# Redesigning a nanobody against peroxiredoxin-5

Target, peroxiredoxin-5 from a protostome: MGSKGPLDIHKEGDKIPSIDLFEDSPANKVNIADLCAGKKVILFAVPGAFTPGCSKTHLPGYVDKAGDLKSAGVAEVVCVSVNDPFVMSAWGKQHNAGGKVRMLADPAAVFTKQLELGADLPPLGGLRSKRYSMVLEDGVIKTLNVEPDGTGLSCSLADKIKV

Starting nanobody, numbered sequentially along its chain: EVQLVESGGGLVQPGGSLRLSCAASGRTDNTLRMGWYRQAPGKGRELVAGIDVDLGVTGYADSVKGRFTISRDNAKNTLYLQMNSLRPEDTAVYYCAFILDDDDDDGYGVKTYWGQGTLVTVSS

Backbone model:
């Protein structure tokens, strides 16, 4: 399958794939395409819950900005990570994400692999997500900001998102 | 509190090599990541290589992958960028940056320290 497709370098212009992610528990599925339908959504992804860069700036930045983004017409702000949903739930609670950022797990990396935005991080258990952010309108990827080195703290951060 | 001093820039022909150094002084024990950025005339500053201290990984922008190598010497508190096979499009001011955990701000937040920059010109 590889990186083939009708996509540009950054996959802008493509529809988000119809993949189930998990919120709070494995029994609670959230289909990302359904979540995005008819809405403006901000999605950001992190290499791993509880890791310092993710916990010290990436997630808190979006939690702090969520109110402003929602006032500007964003229906949902979502965080995706290759973790199980219990870990994502606990991490979100630590950062007071409730009502601000939805914490969605991609435990088998299905969504991450489909987007070809994986990072091989053996100390974290193998395949994880690169750090990135995207703006979605009706499930169409309008902007995609992938950290150039895969894990950097730059273009994907909350202060750089434009809606 | 943290000071970063870059060195090693200069004029080099295409295909040449340079090694940049970034000597850090001050308290750096809470560094989350360190990296090299560049800013070409009329463009924004872009990350080209980074060490993520807590994840234990290095990474490179696609434009420099295979040509540039980032490394550190902990004993000297110095970050390096070995730049090989240089191209005219690598011409930029190169900045090192350390991103530190900033515990003084609500229990989260980071503080980024920048060096003054060192000019690399690749010209035939």
């Amino acid at each position: 399958m590889g990186s083939k497709g009708p996509l540009d370098i950054h996959k802008e212009g493509d529809k988000i794939p119809s993949i189930d992610l998990f919120e709070d528990s494995p029994a609670n599925k959230v289909n990302i395409a359904d979540l995005c339908a008819g809405k403006k959504v901000i999605l950001f992804a992190v290499p791993g819950a509880f890791t310092p860069g993710c916990s010290k700036t990436h997630l808190p930045g979006y939690v702090d900005k969520a109110g402003d983004l929602k006032s500007a017409g964003v229906a949902e702000v979502v965080c995706v990570s290759v973790n199980d949903p219990f870990v994502m739930s606990a991490w979100g609670k630590q950062h007071n994400a409730g009502g601000k950022v939805r914490m969605l797990a991609d435990p088998a990396a299905v969504f991450t692999k489909q987007l070809e935005l994986g990072a091989d991080l053996p100390p974290l258990g193998g395949l994880r997500s690169k750090r990135y952010s995207m703006v979605l309108e009706d499930g169409v990827i309008k902007t995609l900001n992938v950290e150039p080195d895969g894990t950097g703290l730059s273009c994907s951060l909350a202060d750089k998102i434009k809606v | 509190e943290v000071q970063l001093v870059e060195s090693g820039g200069g004029l080099v022909q295409p295909g040449g090599s340079l090694r940049l150094s970034c000597a850090a002084s001050g308290r750096t024990d809470n560094t989350l990541r360190m990296g090299w950025y560049r800013q070409a005339p009329g463009k924004g500053r872009e990350l080209v290589a980074g060490i993520d201290v807590d994840l234990g990984v290095t990474g490179y922008a696609d434009s420099v992958k295979g040509r540039f190598t980032i490394s550190r010497d902990n004993a000297k508190n110095t970050l390096y960028l070995q730049m090989n096979s240089l191209r005219p499009e690598d011409t930029a001011v190169y900045y090192c940056a350390f991103i530190l955990d900033d515990d003084d701000d609500d229990g989260y937040g980071v503080k980024t320290y920048w060096g003054q920059g060192t000019l690399v010109t690749v010209s035939s």

Everything said here about structures and binding comes from computation rather than measurement.

## CDR2 and the neighboring loops

Q: Do D54G and G59Y weaken or strengthen the binder's predicted grip?

A: They weaken it greatly. In the starting CDR2, Asp54 rests against target Pro52, while Gly59 grazes target Asp149. A tyrosine ring may not fit where glycine sat, but the variant cannot be placed reliably enough to tell.

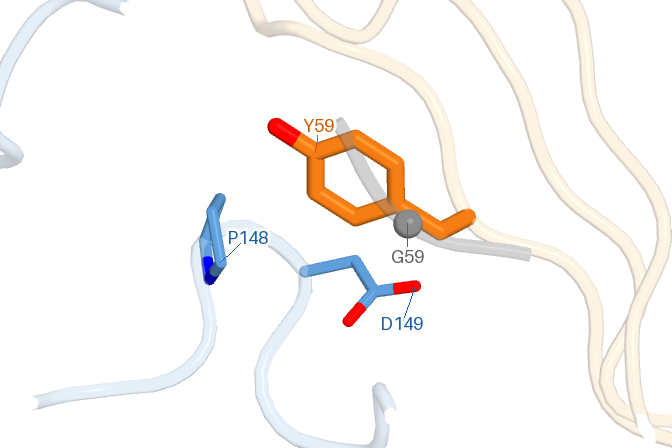
G59Y near target Pro148 and Asp149, with the old side chain gray, the new one orange and target residues blue. Dashes in these pictures mark polar contacts in a single prediction; the description keeps to bonds found in a majority of the models.

Q: Compared with the starting design, is the R33N and V57T variant predicted to bind more tightly or more loosely?

A: Far more loosely. Arg33 in CDR1 forms a salt bridge with target Asp149 and hydrogen bonds with target Thr151, and Val57 in CDR2 meets target Leu121. The new arrangement is uncertain, though asparagine may be too short for those bonds, and threonine is less hydrophobic than valine.

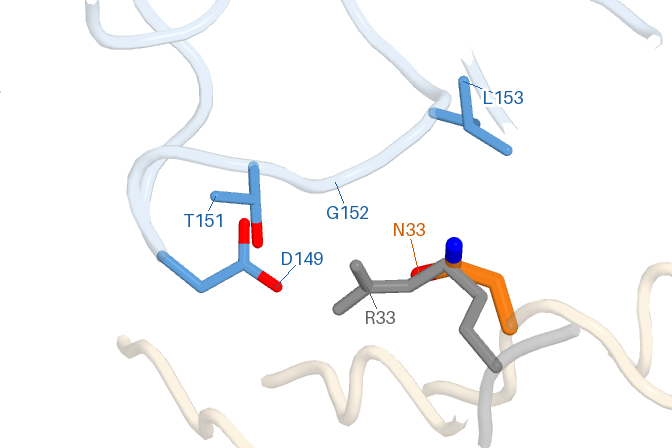
R33N beside target Asp149, Thr151, Gly152 and Leu153.

Q: Is predicted binding increased, decreased or unchanged by D54L and V57L?

A: Decreased. Binder Leu54 still meets target Pro52, but binder Leu57 trades target Leu121 for Pro123, and binder Leu55 loses target Thr51. The added hydrophobic bulk seems to disturb how CDR2 sits.

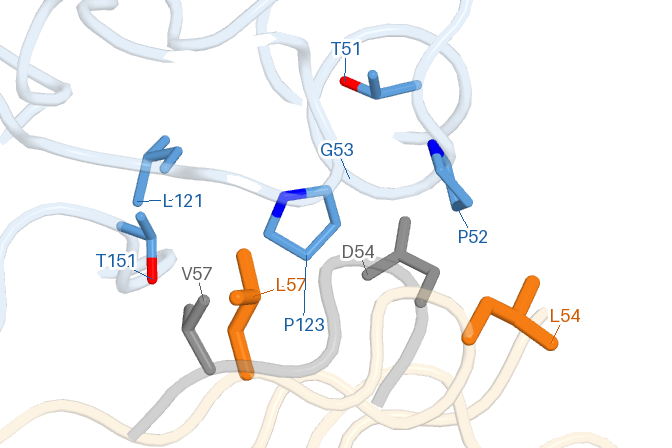
V57L and D54L with target Thr51, Pro52, Leu121 and Pro123.

Q: What do G59K and D101Y do to the modelled grip?

A: They weaken it sharply, leaving no dependable binding geometry. Tyrosine cannot keep the salt bridge from CDR3's Asp101 to target Lys56. Lysine at binder position 59 would complement the charge of target Asp149, but may lack room.

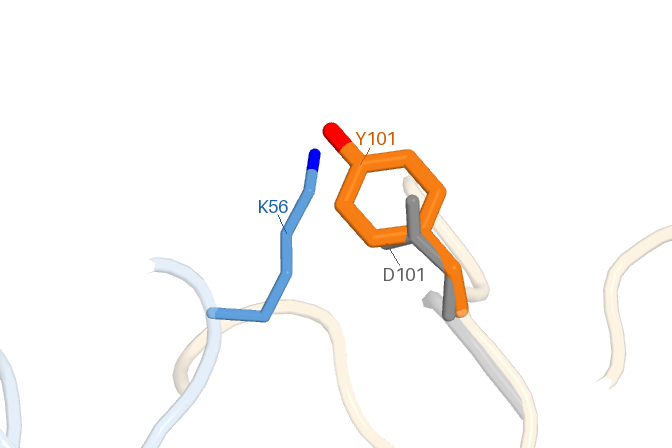
D101Y beside target Lys56, with the variant overlaid on the earlier design's pose.

Q: Do D54S and L55I make a tighter or a looser predicted binder than the starting design?

A: Tighter, and this becomes the best design so far. Binder Ser54 keeps the contact with target Pro52. Binder Ile55 holds target Thr51 and Leu124 but gives up Pro47 and Thr151, while binder Arg33 loses its bond to the Thr151 backbone. These losses don't explain the gain, which may come from shedding a charge beside proline or from isoleucine's shape.

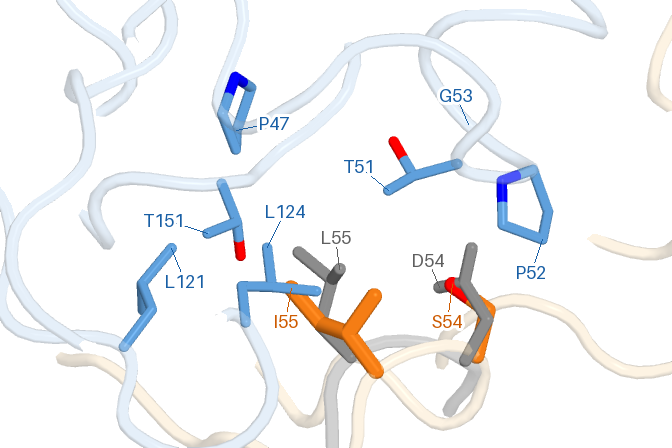
L55I and D54S with target Pro47, Thr51, Pro52, Leu124 and Thr151.

Q: With I55F and V57L, does computed binding rise, fall or hold steady?

A: It falls steeply. Binder Ile55 and Val57 cover a largely hydrophobic target patch of Thr51, Leu121, Pro123 and Leu124. Larger side chains may overfill it, although the variant's placement is too uncertain to show that.

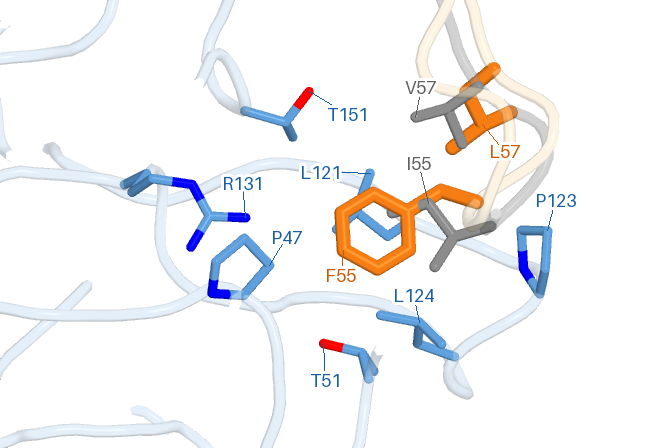
I55F and V57L near target Thr51, Leu121, Pro123 and Leu124.

## CDR3 and the target's hydrophobic surfaces

Q: Are G50K and Y108T expected to strengthen or weaken the grip?

A: To weaken it greatly, with no convincing complex emerging. Gly50 in CDR2 just brushes target Asp149, and Tyr108 in CDR3 lies against target Pro60 and His95. Lysine may crowd the interface, while threonine lacks the ring's reach.

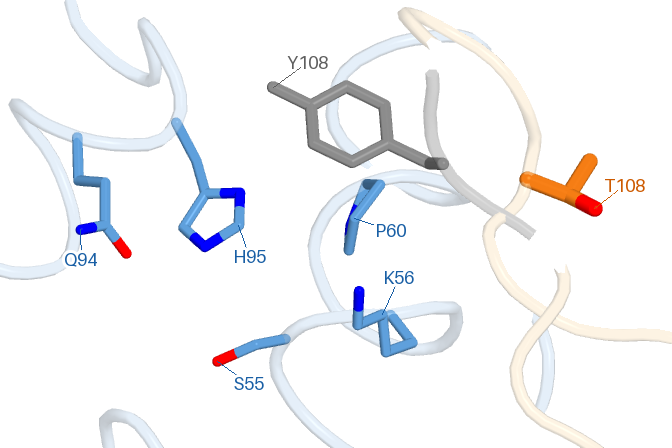
Y108T overlaid on the earlier design's pose, near target Lys56, Pro60 and His95.

Q: Against the best design so far, is the I55L and D101S variant tighter or looser in the prediction?

A: Looser. Binder Leu55 regains target Pro47 and Thr151, and binder Arg33 recovers its bond to the Thr151 backbone. At binder position 101, however, the salt bridge to target Lys56 gives way to a hydrogen bond. Losing either that charge pairing or the isoleucine could be responsible.

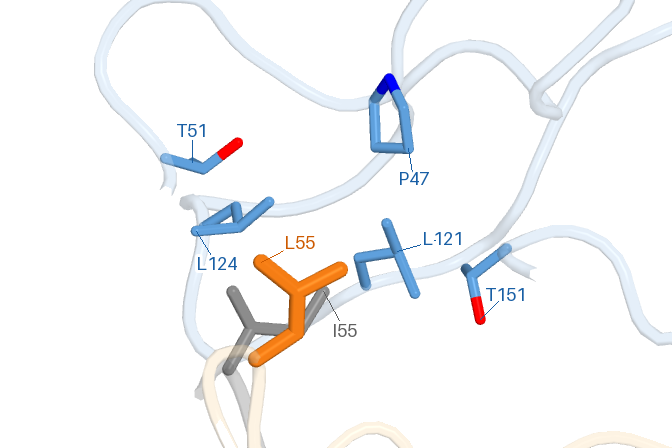
I55L among target Pro47, Thr51, Leu124 and Thr151.

Q: Do I55F and V57I increase predicted binding, decrease it or leave it unchanged?

A: They decrease it greatly. Binder Phe55 extends to target Pro47 and Thr151, and binder Asp52 gains a hydrogen bond to that threonine. Binder Ile57 keeps target Leu121 but loses Pro123. Fit appears to matter more on this patch than broader contact.

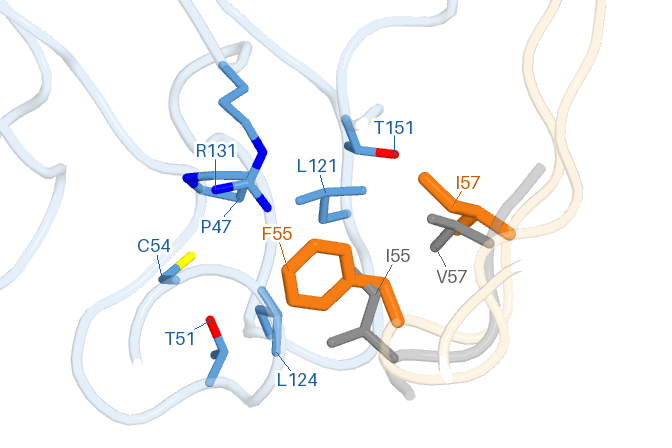
I55F and V57I with target Pro47, Thr51, Leu121, Leu124 and Thr151.

Q: Is the modelled grip weaker or stronger with G59H and I99Y?

A: Much weaker, and the variant has no trustworthy placement. Histidine again adds bulk near target Asp149, while tyrosine replaces the CDR3 isoleucine that sits against target Leu153. Either ring could be hard to accommodate.

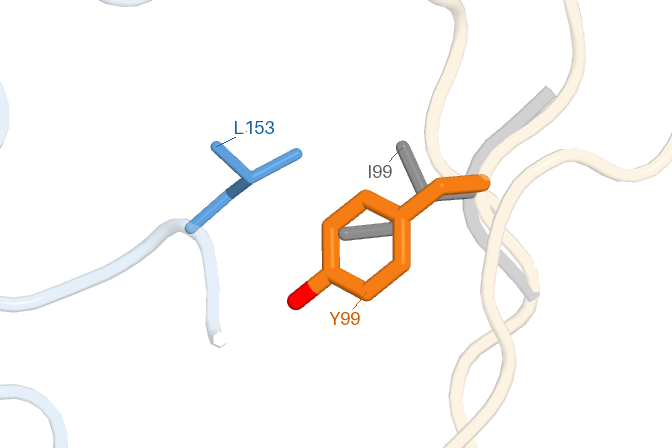
I99Y beside target Leu153, superimposed on the earlier design's pose.

## CDR1 and the contacts around it

Q: Is the R33Q and Y108A variant predicted to be tighter or looser than the best design so far?

A: Tighter, so both replacements are carried forward with Ser54 and Ile55. Binder Gln33 gives up the salt bridge to target Asp149 and instead hydrogen bonds to the backbone of target Thr151 and Leu153. A neutral amide may suit that loop's exposed backbone. Binder Ala108 retains target Pro60 but loses His95, and its share of the gain is unknown.

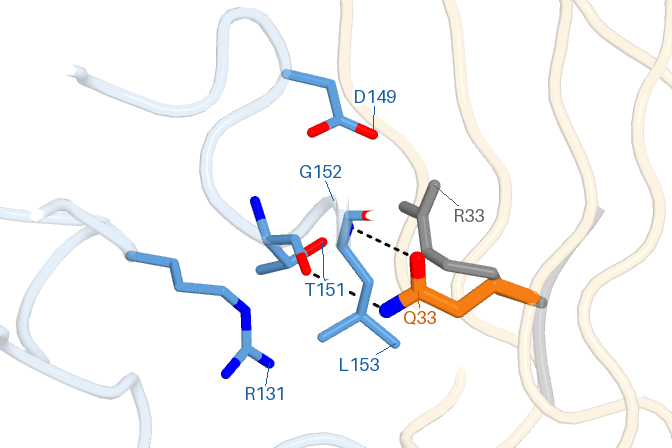
R33Q with target Asp149, Thr151, Gly152 and Leu153.

Q: Does computed binding go up, go down or stay level with I55M and V110N?

A: It goes far down. Binder Met55 adds contact with target Pro47 and Thr151. In CDR3, Asn110 hydrogen bonds to target Thr57, which valine had leaned against, and binder Gly109 loses its backbone bond to target Lys56. The new polar contact may come at the cost of the loop's alignment.

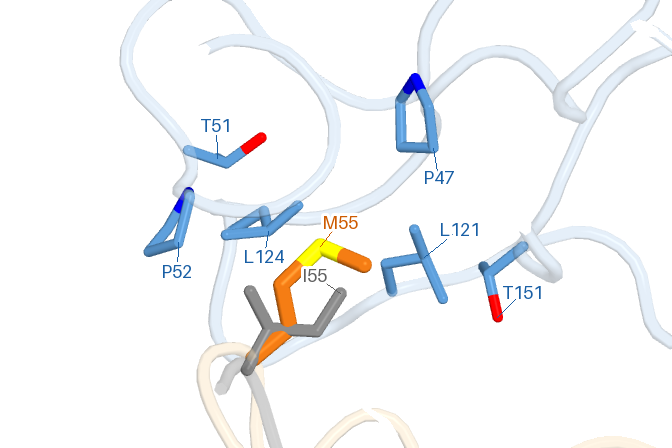
I55M near target Pro47, Thr51, Leu124 and Thr151.

## Around target Pro52

Q: Do S54D and I55L strengthen or weaken the predicted hold on the target?

A: They weaken it greatly. The restored starting residues still meet target Pro52, Thr51 and Leu124, but binder Val57 loses target Pro123. That small change hardly explains so large a drop, though the result supports serine and isoleucine as a pair.

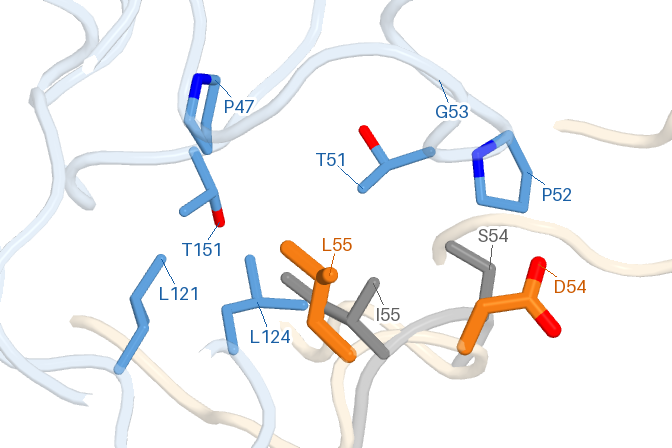
I55L and S54D with target Thr51, Pro52 and Leu124.

Q: Should we expect a tighter or a looser binder from S54L and A108D?

A: A far looser one is predicted. Binder Leu54 stays against target Pro52, whereas binder Asp108 leaves target Pro60 and only skims Lys56 and Thr57. A carboxylate is probably a poor partner for proline's nonpolar ring, and a new salt bridge from binder Asp103 to target Lys56 does not rescue the variant.

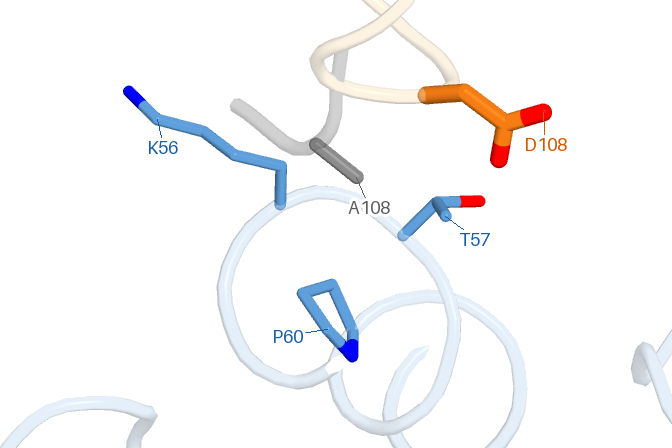
A108D near target Lys56, Thr57 and Pro60.

Q: Is modelled binding increased, decreased or unchanged with Q33Y and S54D?

A: Greatly decreased. Binder Tyr33 hydrogen bonds to target Asp149 and touches Gly152, but glutamine's bonds to the target backbone are gone. Binder Asp54 puts a charge back beside target Pro52, and binder Ile55 loses target Thr51. Both replacements may contribute.

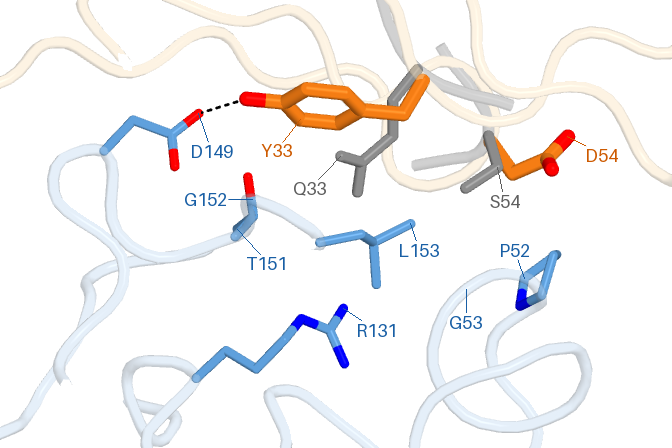
Q33Y and S54D with target Pro52, Asp149, Thr151, Gly152 and Leu153.

## CDR2 against target Leu121 to Leu124

Q: Which way do V57T and D101E move the predicted grip?

A: They weaken it a great deal, and the binder shifts on the target. Binder Thr57 keeps target Leu121 and Pro123, but binder Glu101 touches target Lys56 without a salt bridge, and binder Ile55 loses target Thr51. Glutamate's extra length may misplace the charge.

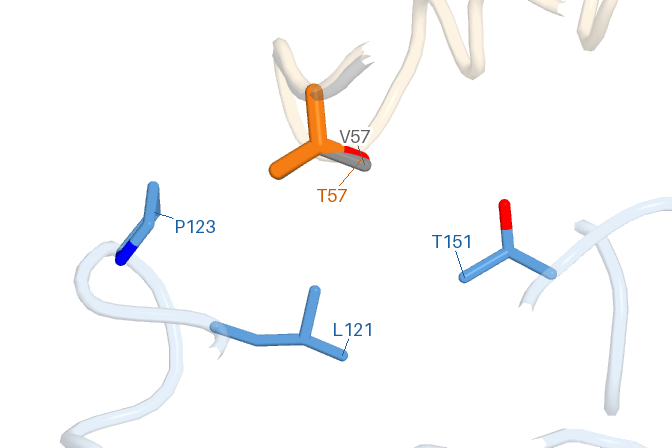
V57T beside target Leu121, Pro123 and Thr151.

Q: Relative to the best design so far, is the G50S and I55V variant computed to be tighter or looser?

A: Far looser, with its position on the target unresolved. Even serine may crowd the spot where binder Gly50 approaches target Asp149, and valine may be too short to match isoleucine's fit against target Thr51 and Leu124.

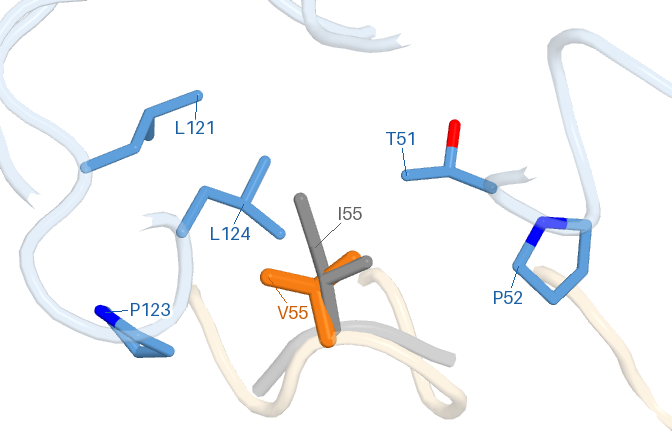
I55V with target Thr51, Pro52, Leu121, Pro123 and Leu124.

## What this target wants from a binder

The best design overall carries R33Q, D54S, L55I and Y108A. Its interface is modelled with confidence, and it is predicted to bind far better than the starting nanobody.

Final sequence: EVQLVESGGGLVQPGGSLRLSCAASGRTDNTLQMGWYRQAPGKGRELVAGIDVSIGVTGYADSVKGRFTISRDNAKNTLYLQMNSLRPEDTAVYYCAFILDDDDDDGAGVKTYWGQGTLVTVSS

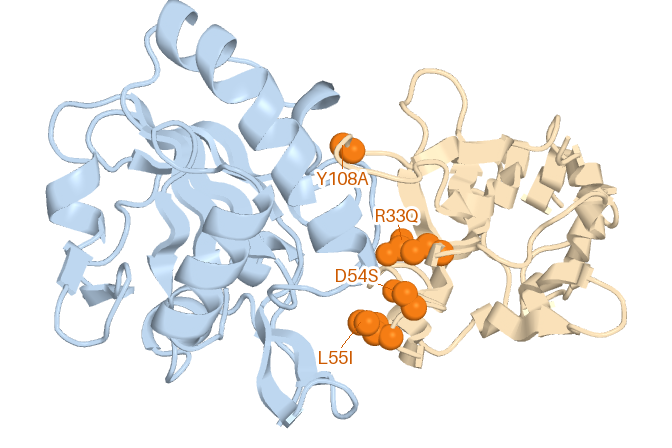
The final complex, with the target pale blue, the binder pale orange and side chains that differ from the start as orange spheres.

Replacements always come in pairs here, so preferences at single positions are inferences. In CDR1, the predictions favor glutamine at 33, bonding to the backbone of target Thr151 and Leu153. In CDR2, they favor small, neutral Ser54 beside target Pro52, with branched, hydrophobic Ile55 and Val57 covering target Thr51, Leu121, Pro123 and Leu124.

In CDR3, the favored design pairs Asp101 with target Lys56 and keeps binder Gly109 bonded to that residue's backbone. Nonpolar binder residues Ile99, Ala108 and Val110 meet target Leu153, Pro60 and Thr57, respectively. Binder Leu32 and Leu47 also contact the target but remain untested.

The predictions disfavor variants that add side chains at binder Gly50 or Gly59, swap out Ile55, enlarge Val57 or break the salt bridge to target Lys56. Extra contacts alone do not ensure better predicted binding.